# Minibinder design against a Flavobacteriia GNAT family N-acetyltransferase

Target sequence: MKVPTKGTAYADKELNNMYQAYSVPRSKYFVVEFGDQILGGAGIMPLNREAENICELQKMYLHPKARGKGVGSNLLKLCLSFARENNFSLCYLETMPYMLDAQELYRKNGFVYINKPMGDTGHYSCSVWMTKEL

Starting binder, 75 residues: QRIVEAASKEITKKLNAFLRNPSFGRGGGDPNARIYVYSISEKNAPRVEKQLREFYAYGFFFDSEEEEEEEEEEQ

In silico complex, binder last:
Amino acid sequence: MKVPTKGTAYADKELNNMYQAYSVPRSKYFVVEFGDQILGGAGIMPLNREAENICELQKMYLHPKARGKGVGSNLLKLCLSFARENNFSLCYLETMPYMLDAQELYRKNGFVYINKPMGDTGHYSCSVWMTKEL
Amino acid sequence: QRIVEAASKEITKKLNAFLRNPSFGRGGGDPNARIYVYSISEKNAPRVEKQLREFYAYGFFFDSEEEEEEEEEEQ
């Protein structure tokens, strides 16, 4: 029974090579910036463990100073527009039970809960799964 | 023309109008500061990655306060 340091170590890897990660076809990471400060970001890429029409929304972040201004909503809509333009028909995401504001944003934008993860890779740090038909 | 470009333009306009009015004194108060919406690239990735690590380290998450967006005014 060994538990590798997959949480923190995996997060650092994802943030260390983002250009490379989003350089594959049908992938893009959007950034909202004001002055020299990033206010938020979110990305879309294929969910390769599933059919080609399924994408995953990843790394949705929002700076507290951008709260209450629609940044998250519009960033999500931009991601979904990109996904539709690239012939995805289903968008999947994973999040944590305690991220209630994020879950509400997703629900307001048509995401619904599902009862098991997609991609079937087994282990996750996330236990809330949602999808939206595009 | 792409739907993504149109949506980015709408986001840029909406956010710029808002962020200039609140208490943002960001960047030394540059009156020409603008909201930019762009995608990660080879040129900007090191800077984007650095700032996103700060988001991850502090657990910053978005807020969807736009829910008041339309008042169910009692008409």

The site on this N-acetyltransferase centres on a strand running from Lys28 to Phe34, which pairs with the binder's strand. The binder's first helix lies against target Val71, Asn74, Leu78 and Phe82, and its second against target Leu15, Met18, Ile38 and Tyr61. A following loop reaches target Met60 to Pro64 and Ala102. All structures and changes in binding here are computed, not measured.

## I40T/F60M

This candidate is predicted to perform worse against the target than the starting binder, which is the initial working design. Binder Ile40 normally rests on target Met18 and Tyr29, and binder Phe60 on target His63 and Pro64. The replacements add polarity and remove a ring, but no reliable pose emerges to show which matters.

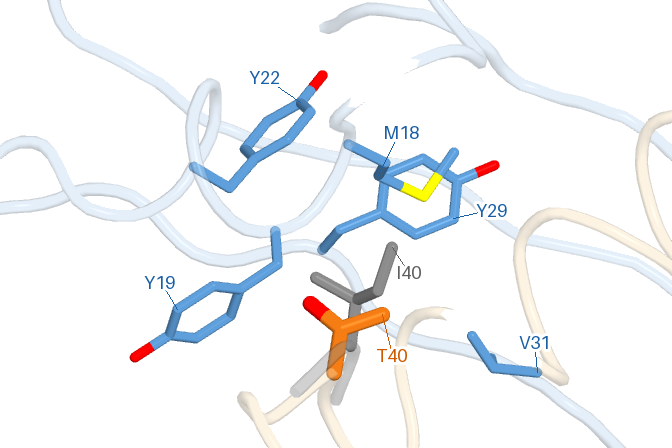
I40T near target Met18, Tyr19, Tyr22, Tyr29 and Val31, with the old side chain gray, the new one orange and target residues blue. Dashes in these pictures mark polar contacts in a single prediction; only those that persist from model to model count as bonds in the text.

## I35A/I40L/Y56R

According to the structural model, I35A/I40L/Y56R leaves binding about the same. Binder Ala35 only grazes target Phe34, where isoleucine packed. Binder Leu40 keeps the hydrophobic contacts and adds target Tyr19 and Tyr22, while binder Arg56 trades packing on target Ala11 for a salt bridge to Asp12. Gains and losses may cancel, and the working design stands.

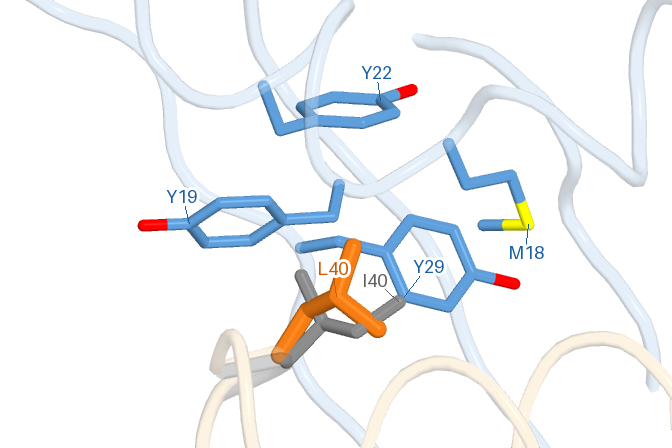
I40L beside target Met18, Tyr19, Tyr22 and Tyr29.

## I40A/Y56N

The prediction is that I40A/Y56N weakens binding. Binder Ala40 keeps the backbone hydrogen bond to target Tyr29 but loses side-chain packing there and on Met18. Binder Asn56 touches target Leu15 instead of Ala11, and binder Arg53 loses its hold on that leucine. Both replacements shrink side chains, probably leaving hydrophobic surface less well covered.

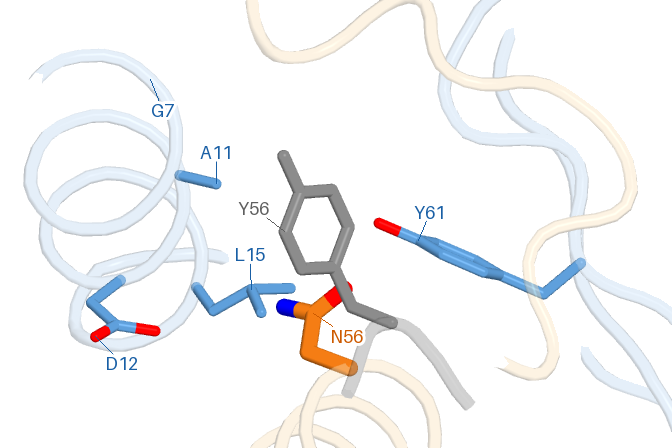
Y56N near target Gly7, Ala11, Asp12, Leu15 and Tyr61.

## E42S/L52M

With E42S/L52M, modelled binding appears diminished. Binder Ser42 still touches target Tyr19, as glutamate did. Binder Met52 retains target Leu15, Met18 and Tyr61 but misses Tyr29. Branched leucine may fill this hollow better than flexible methionine, although the serine could contribute to the loss.

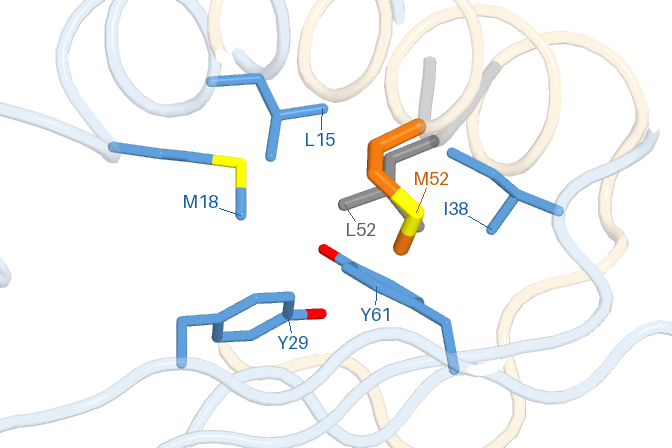
L52M among target Leu15, Met18, Tyr29, Ile38 and Tyr61.

## G27K/D63T

Against the target, the G27K/D63T form is predicted to perform better and becomes the working design. Binder loop position 27 makes no lasting contact as either residue. Binder Thr63, however, hydrogen-bonds to the backbone of target Lys59 and Met60, where aspartate had no steady partner. A small neutral hydroxyl plausibly settles against backbone more easily than a carboxylate, though its effect is not isolated.

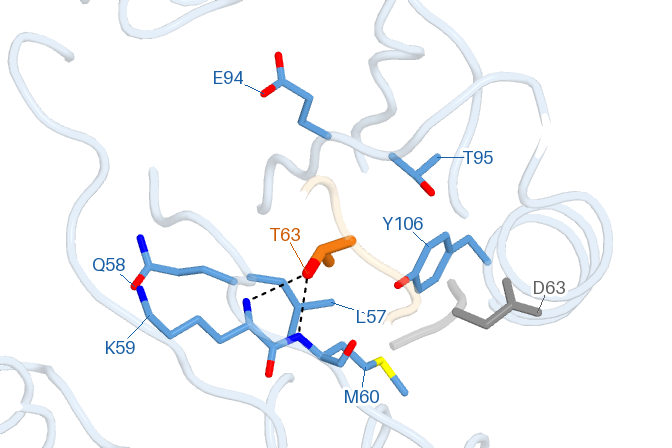
D63T near target Lys59, Met60, Glu94 and Tyr106, with the old binder overlaid on the new pose.

## E42M/E49R

The model has E42M/E49R greatly decreasing binding. Binder Met42 slips almost clear of target Tyr19. Binder Glu49 had packed on target Leu15, Asn16 and Met18 and hydrogen-bonded to the Met18 backbone; arginine contacts Leu15 and Asn16 but loses Met18. The pose moves, and binder Val48 leaves target Val31 and Ile38. The longer, oppositely charged side chain may unseat the second helix.

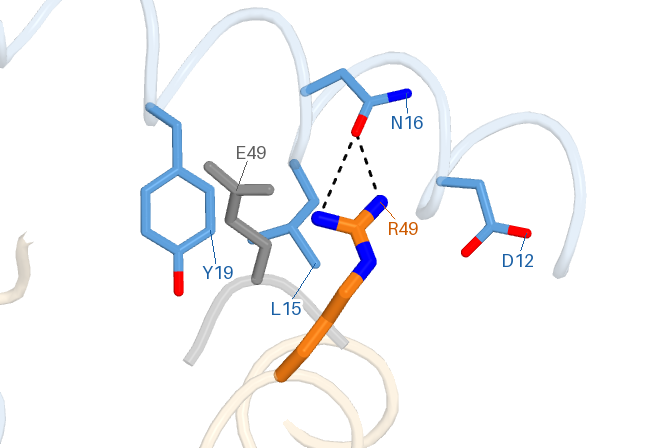
E49R near target Asp12, Leu15, Asn16 and Tyr19, with the old binder overlaid on the new pose.

## Y38K/I40K/F61W

Y38K/I40K/F61W is expected to weaken binding severely. In the working design, binder Tyr38 covers target Val31 and Glu33, binder Ile40 covers target Met18 and Tyr29, and binder Phe61 meets target Tyr61 and Met99. The candidate has no dependable pose. Placing charged lysines on largely hydrophobic surface is a plausible cause, but the bulkier tryptophan cannot be excluded.

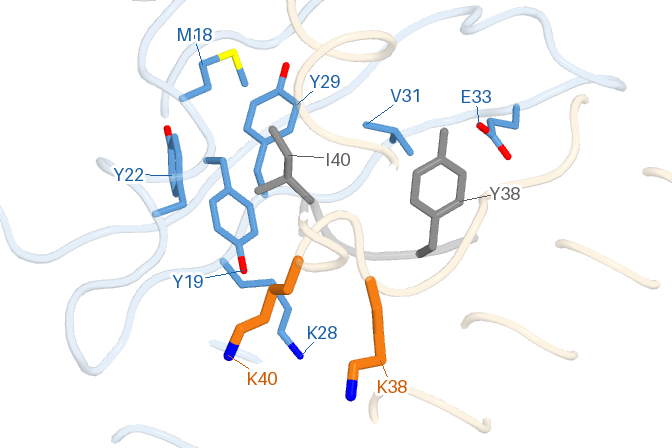
Y38K and I40K near target Met18, Tyr29, Val31 and Glu33.

## S8E/Y56R

In the presence of S8E/Y56R, predicted binding appears essentially unaffected. Binder Glu8 packs against target Leu78, which serine only brushed. Binder Arg56 gives up target Tyr10 and Ala11 for Tyr61 and a hydrogen bond to the Lys13 backbone. Arginine again seems an adequate substitute for tyrosine, perhaps through its length, but neither replacement is kept.

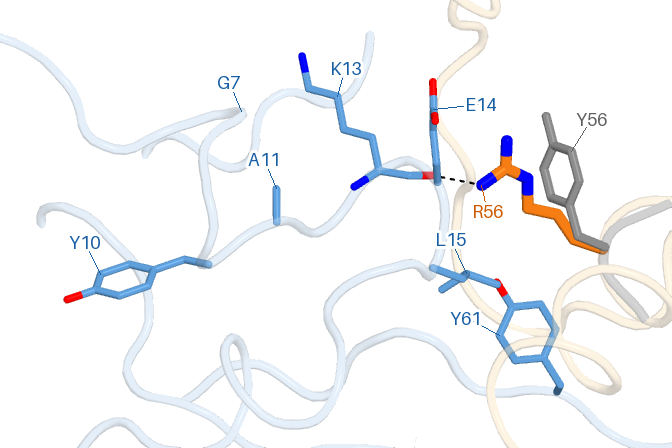
Y56R near target Tyr10, Ala11, Lys13 and Tyr61.

## F60L/E74K

The F60L/E74K form performs worse than the working design in the model. Binder Phe60 had packed on target His63 and Pro64 and formed a backbone hydrogen bond with target Leu62; leucine maintains none of this. Binder position 74 has no steady contact before or after, so the lost ring is the likelier cause.

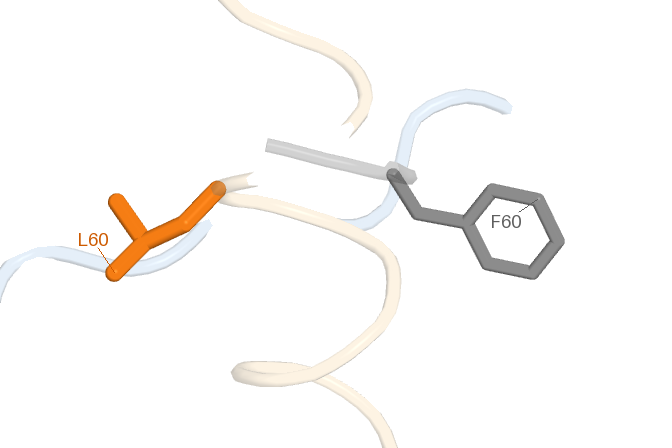
F60L, with the old binder overlaid on the new pose and no target residue close enough to draw.

## R34K/Y38F/E66A

According to the model, R34K/Y38F/E66A makes little difference to binding, and it is not adopted. Binder Phe38 loses tyrosine's hydrogen bond to target Glu33 but preserves the packing and the backbone pairing with target Val31. Binder positions 34 and 66 are marginal to the interface in both forms. The ring at 38 therefore seems more important than its hydroxyl.

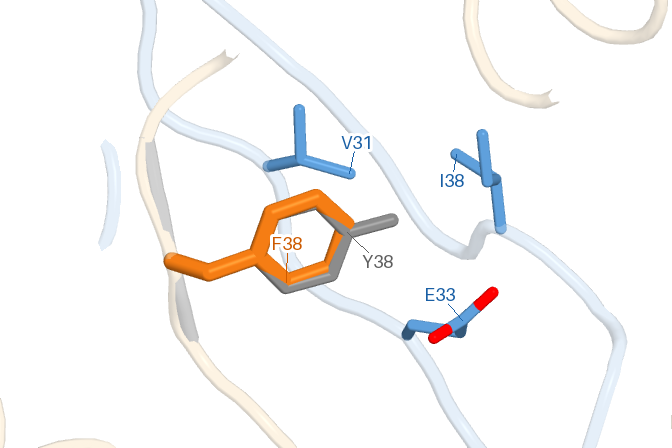
Y38F beside target Val31, Glu33 and Ile38.

## Q51M/F61P/E65D

The computed effect of Q51M/F61P/E65D is weaker binding, with a shifted pose. Binder Met51 still packs on target Ile38 and adds Tyr61, but loses glutamine's hydrogen bonds to Gln37 and the Asp36 and Ile38 backbone. Binder Pro61 leaves target Tyr61 and Met99, and the shorter binder Asp65 no longer reaches target Tyr10 or Tyr61. Any of these losses could be responsible.

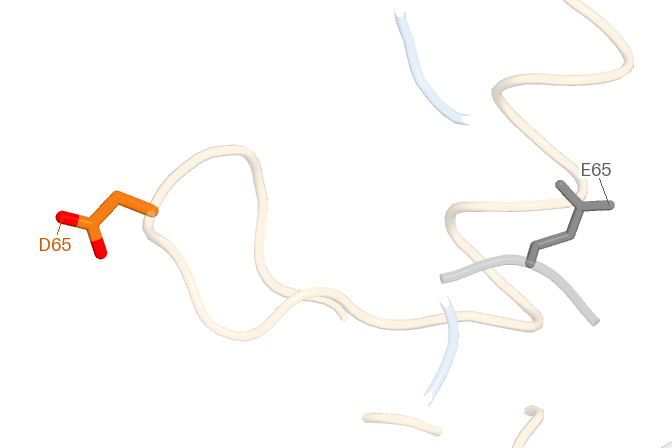
E65D, with the old binder overlaid on the new pose and no target residue within drawing range.

## F60H/E69D

With F60H/E69D, binding appears reduced in the prediction. Binder His60 loses phenylalanine's contacts with target Leu62, His63 and Pro64, and the pose changes. Binder Asp69 gives up only a glancing contact with target Lys6. Histidine's smaller, more polar ring seems a poor substitute on this patch.

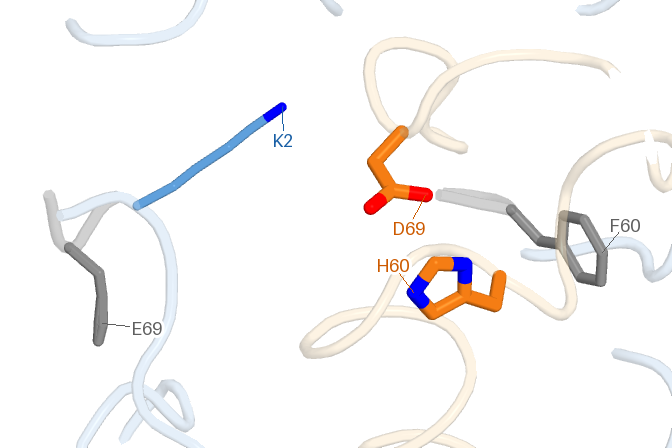
F60H and E69D, with target Lys2 drawn and the old binder overlaid on the new pose.

## S8E/F61A/F62L

The S8E/F61A/F62L form is predicted to outperform the working design and takes its place. Binder Glu8 now packs on target Phe30, and binder Ala61 keeps target Tyr61 while releasing Met99. Binder Leu62 retains the backbone hydrogen bonds and packing on target Met60, Leu62 and Ala102, exchanging Asp101 and Leu105 for Tyr61. Smaller side chains may let the loop sit more comfortably, but no replacement can be credited alone.

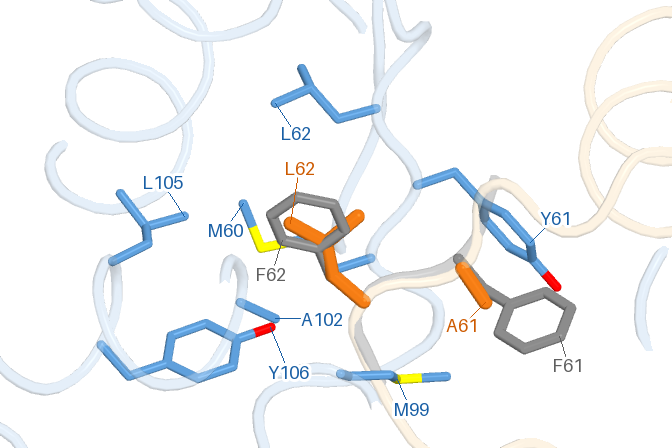
F62L and F61A near target Met60, Tyr61, Leu62, Met99, Ala102 and Leu105.

## E49D/Q51F

The structural model indicates that E49D/Q51F decreases binding. Binder Asp49 still touches target Leu15 and Met18, but loses Asn16 and the hydrogen bonds to the Asn17 and Met18 backbone. Binder Phe51 packs on target Ile38 without glutamine's hydrogen bonds. Both positions appear to need a polar group that reaches target backbone.

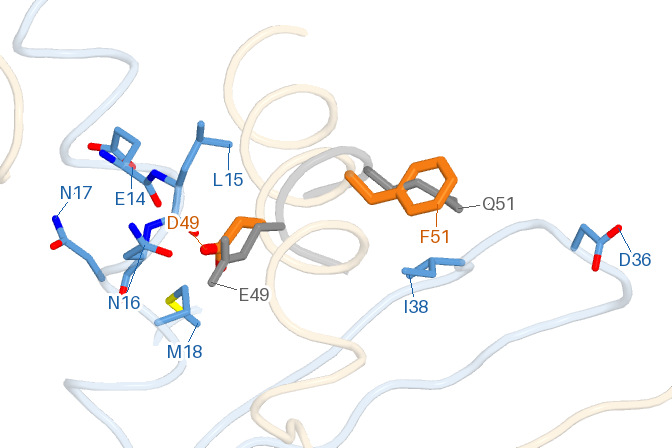
E49D and Q51F near target Leu15, Asn16, Asn17, Met18, Asp36 and Ile38.

## I11A/F18K

I11A/F18K is expected to strengthen binding, and both replacements enter the working design. In the binder's first helix, Ala11 gives up isoleucine's packing on target Leu78. Binder Lys18 only skims target Lys69 and Gly70, whereas phenylalanine packed on Lys69. These contacts do not explain the gain.

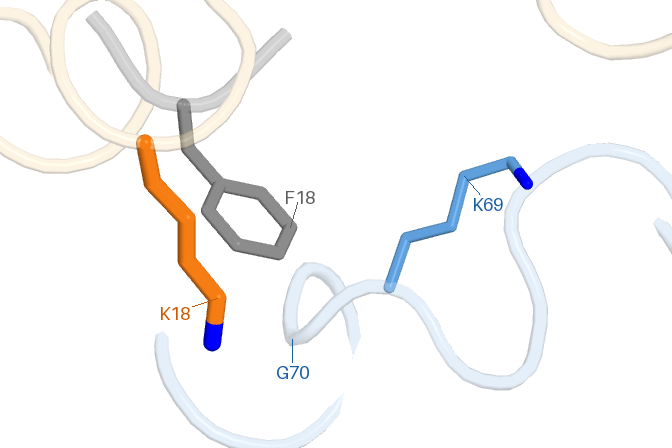
F18K beside target Lys69 and Gly70.

## F60Y/S64D

In the presence of F60Y/S64D, computed binding appears about unchanged, so the working design stays. Binder Tyr60 reproduces phenylalanine's contacts, supporting a preference for a six-membered aromatic ring. Binder Asp64 keeps the backbone pairing with target Glu94, adds packing on Thr95 and Met96, and hydrogen-bonds to Ser127. Repulsion from nearby Glu94 may offset those gains.

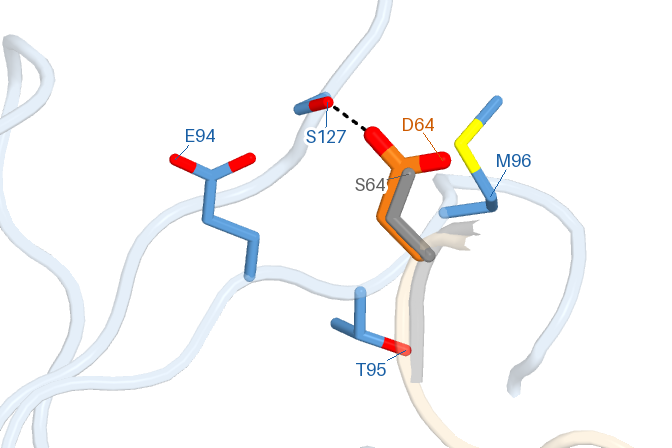
S64D among target Glu94, Thr95, Met96 and Ser127.

## Q51F/S64K

Against the target, Q51F/S64K is predicted to perform far worse than the working design. Binder Phe51 spreads over target Ile38, Leu39 and Gly40 but forfeits the hydrogen bonds to the Asp36 and Ile38 backbone. Binder Lys64 loses serine's pairing with target Glu94 despite the complementary charge. The pose shifts, suggesting that at least one larger side chain fits poorly.

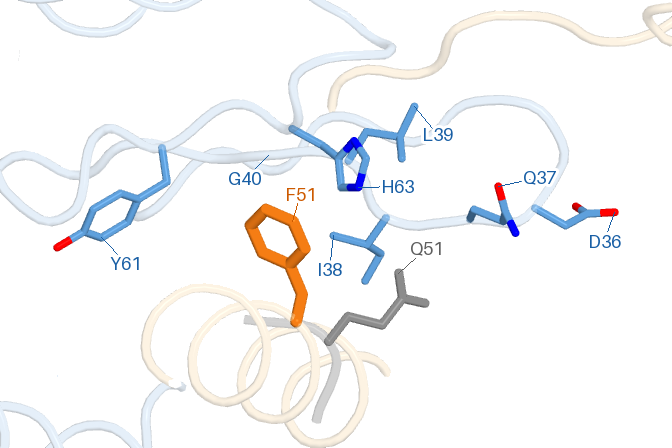
Q51F near target Asp36, Ile38, Leu39, Gly40 and Tyr61.

## G29V/Q51F

According to the model, G29V/Q51F sharply decreases binding. Binder Val29 gains a contact with target Phe34 that glycine lacked, though it may constrain its loop. Binder Phe51 again swaps hydrogen bonds for packing, reaching target His63, and the pose moves. Q51F accompanies a predicted loss with each of its different partners, making it the likely cause.

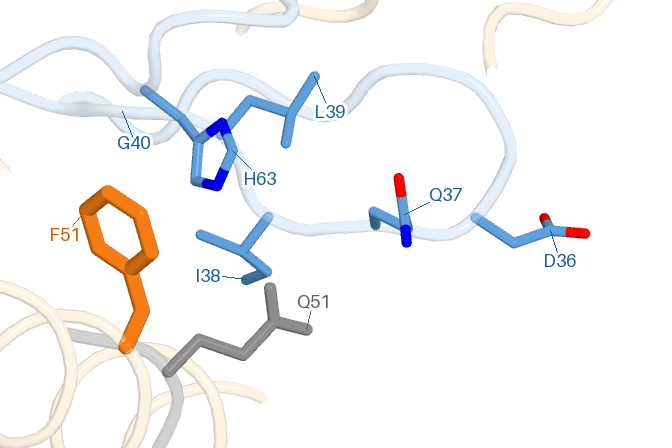
Q51F near target Asp36, Ile38, Leu39, Gly40 and His63.

## The resulting design and what the target wants

The best design carries S8E/I11A/F18K/G27K/F61A/F62L/D63T. It is predicted to bind far better than the starting binder, and its modelled interface is confident.

Final sequence: QRIVEAAEKEATKKLNAKLRNPSFGRKGGDPNARIYVYSISEKNAPRVEKQLREFYAYGFALTSEEEEEEEEEEQ

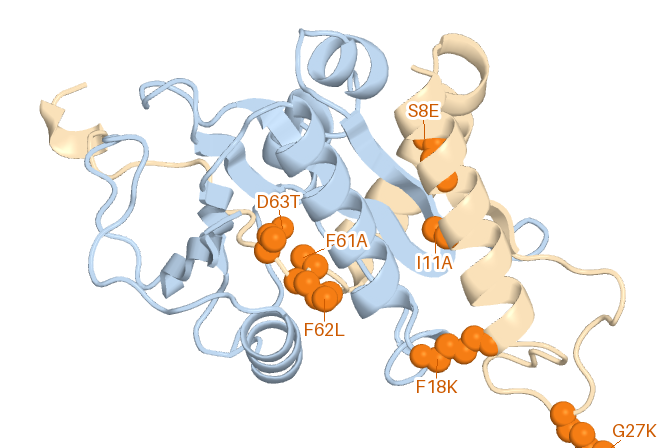
The whole final complex, with the target pale blue, the binder pale orange and side chains that differ from the start as orange spheres.

The predictions favor a binder strand paired with target Tyr29, Val31 and Glu33, carrying an aromatic ring at 38 and isoleucine or leucine at 40. In the binder's second helix, they favor Glu49 and Gln51 for hydrogen bonds to target backbone, Leu52 for hydrophobic packing, and a large side chain, tyrosine or arginine, at 56.

In the following binder loop, the preferred pattern is phenylalanine or tyrosine at 60 against target His63 and Pro64, then compact Ala61 and Leu62. Thr63 bonds to the backbone of target Lys59 and Met60, and serine or aspartate at 64 pairs with target Glu94. Large hydrophobic residues at binder positions 11 and 18 appear unnecessary.

Because the replacements come in combinations, these individual preferences are inferences. The predictions argue against small or polar residues at binder position 40, lysine at 38 or 64, shortening or reversing the charge of Glu49, and methionine, leucine or histidine at 60. They also consistently disfavor trading the hydrogen bonds of binder Gln51 for hydrophobic bulk.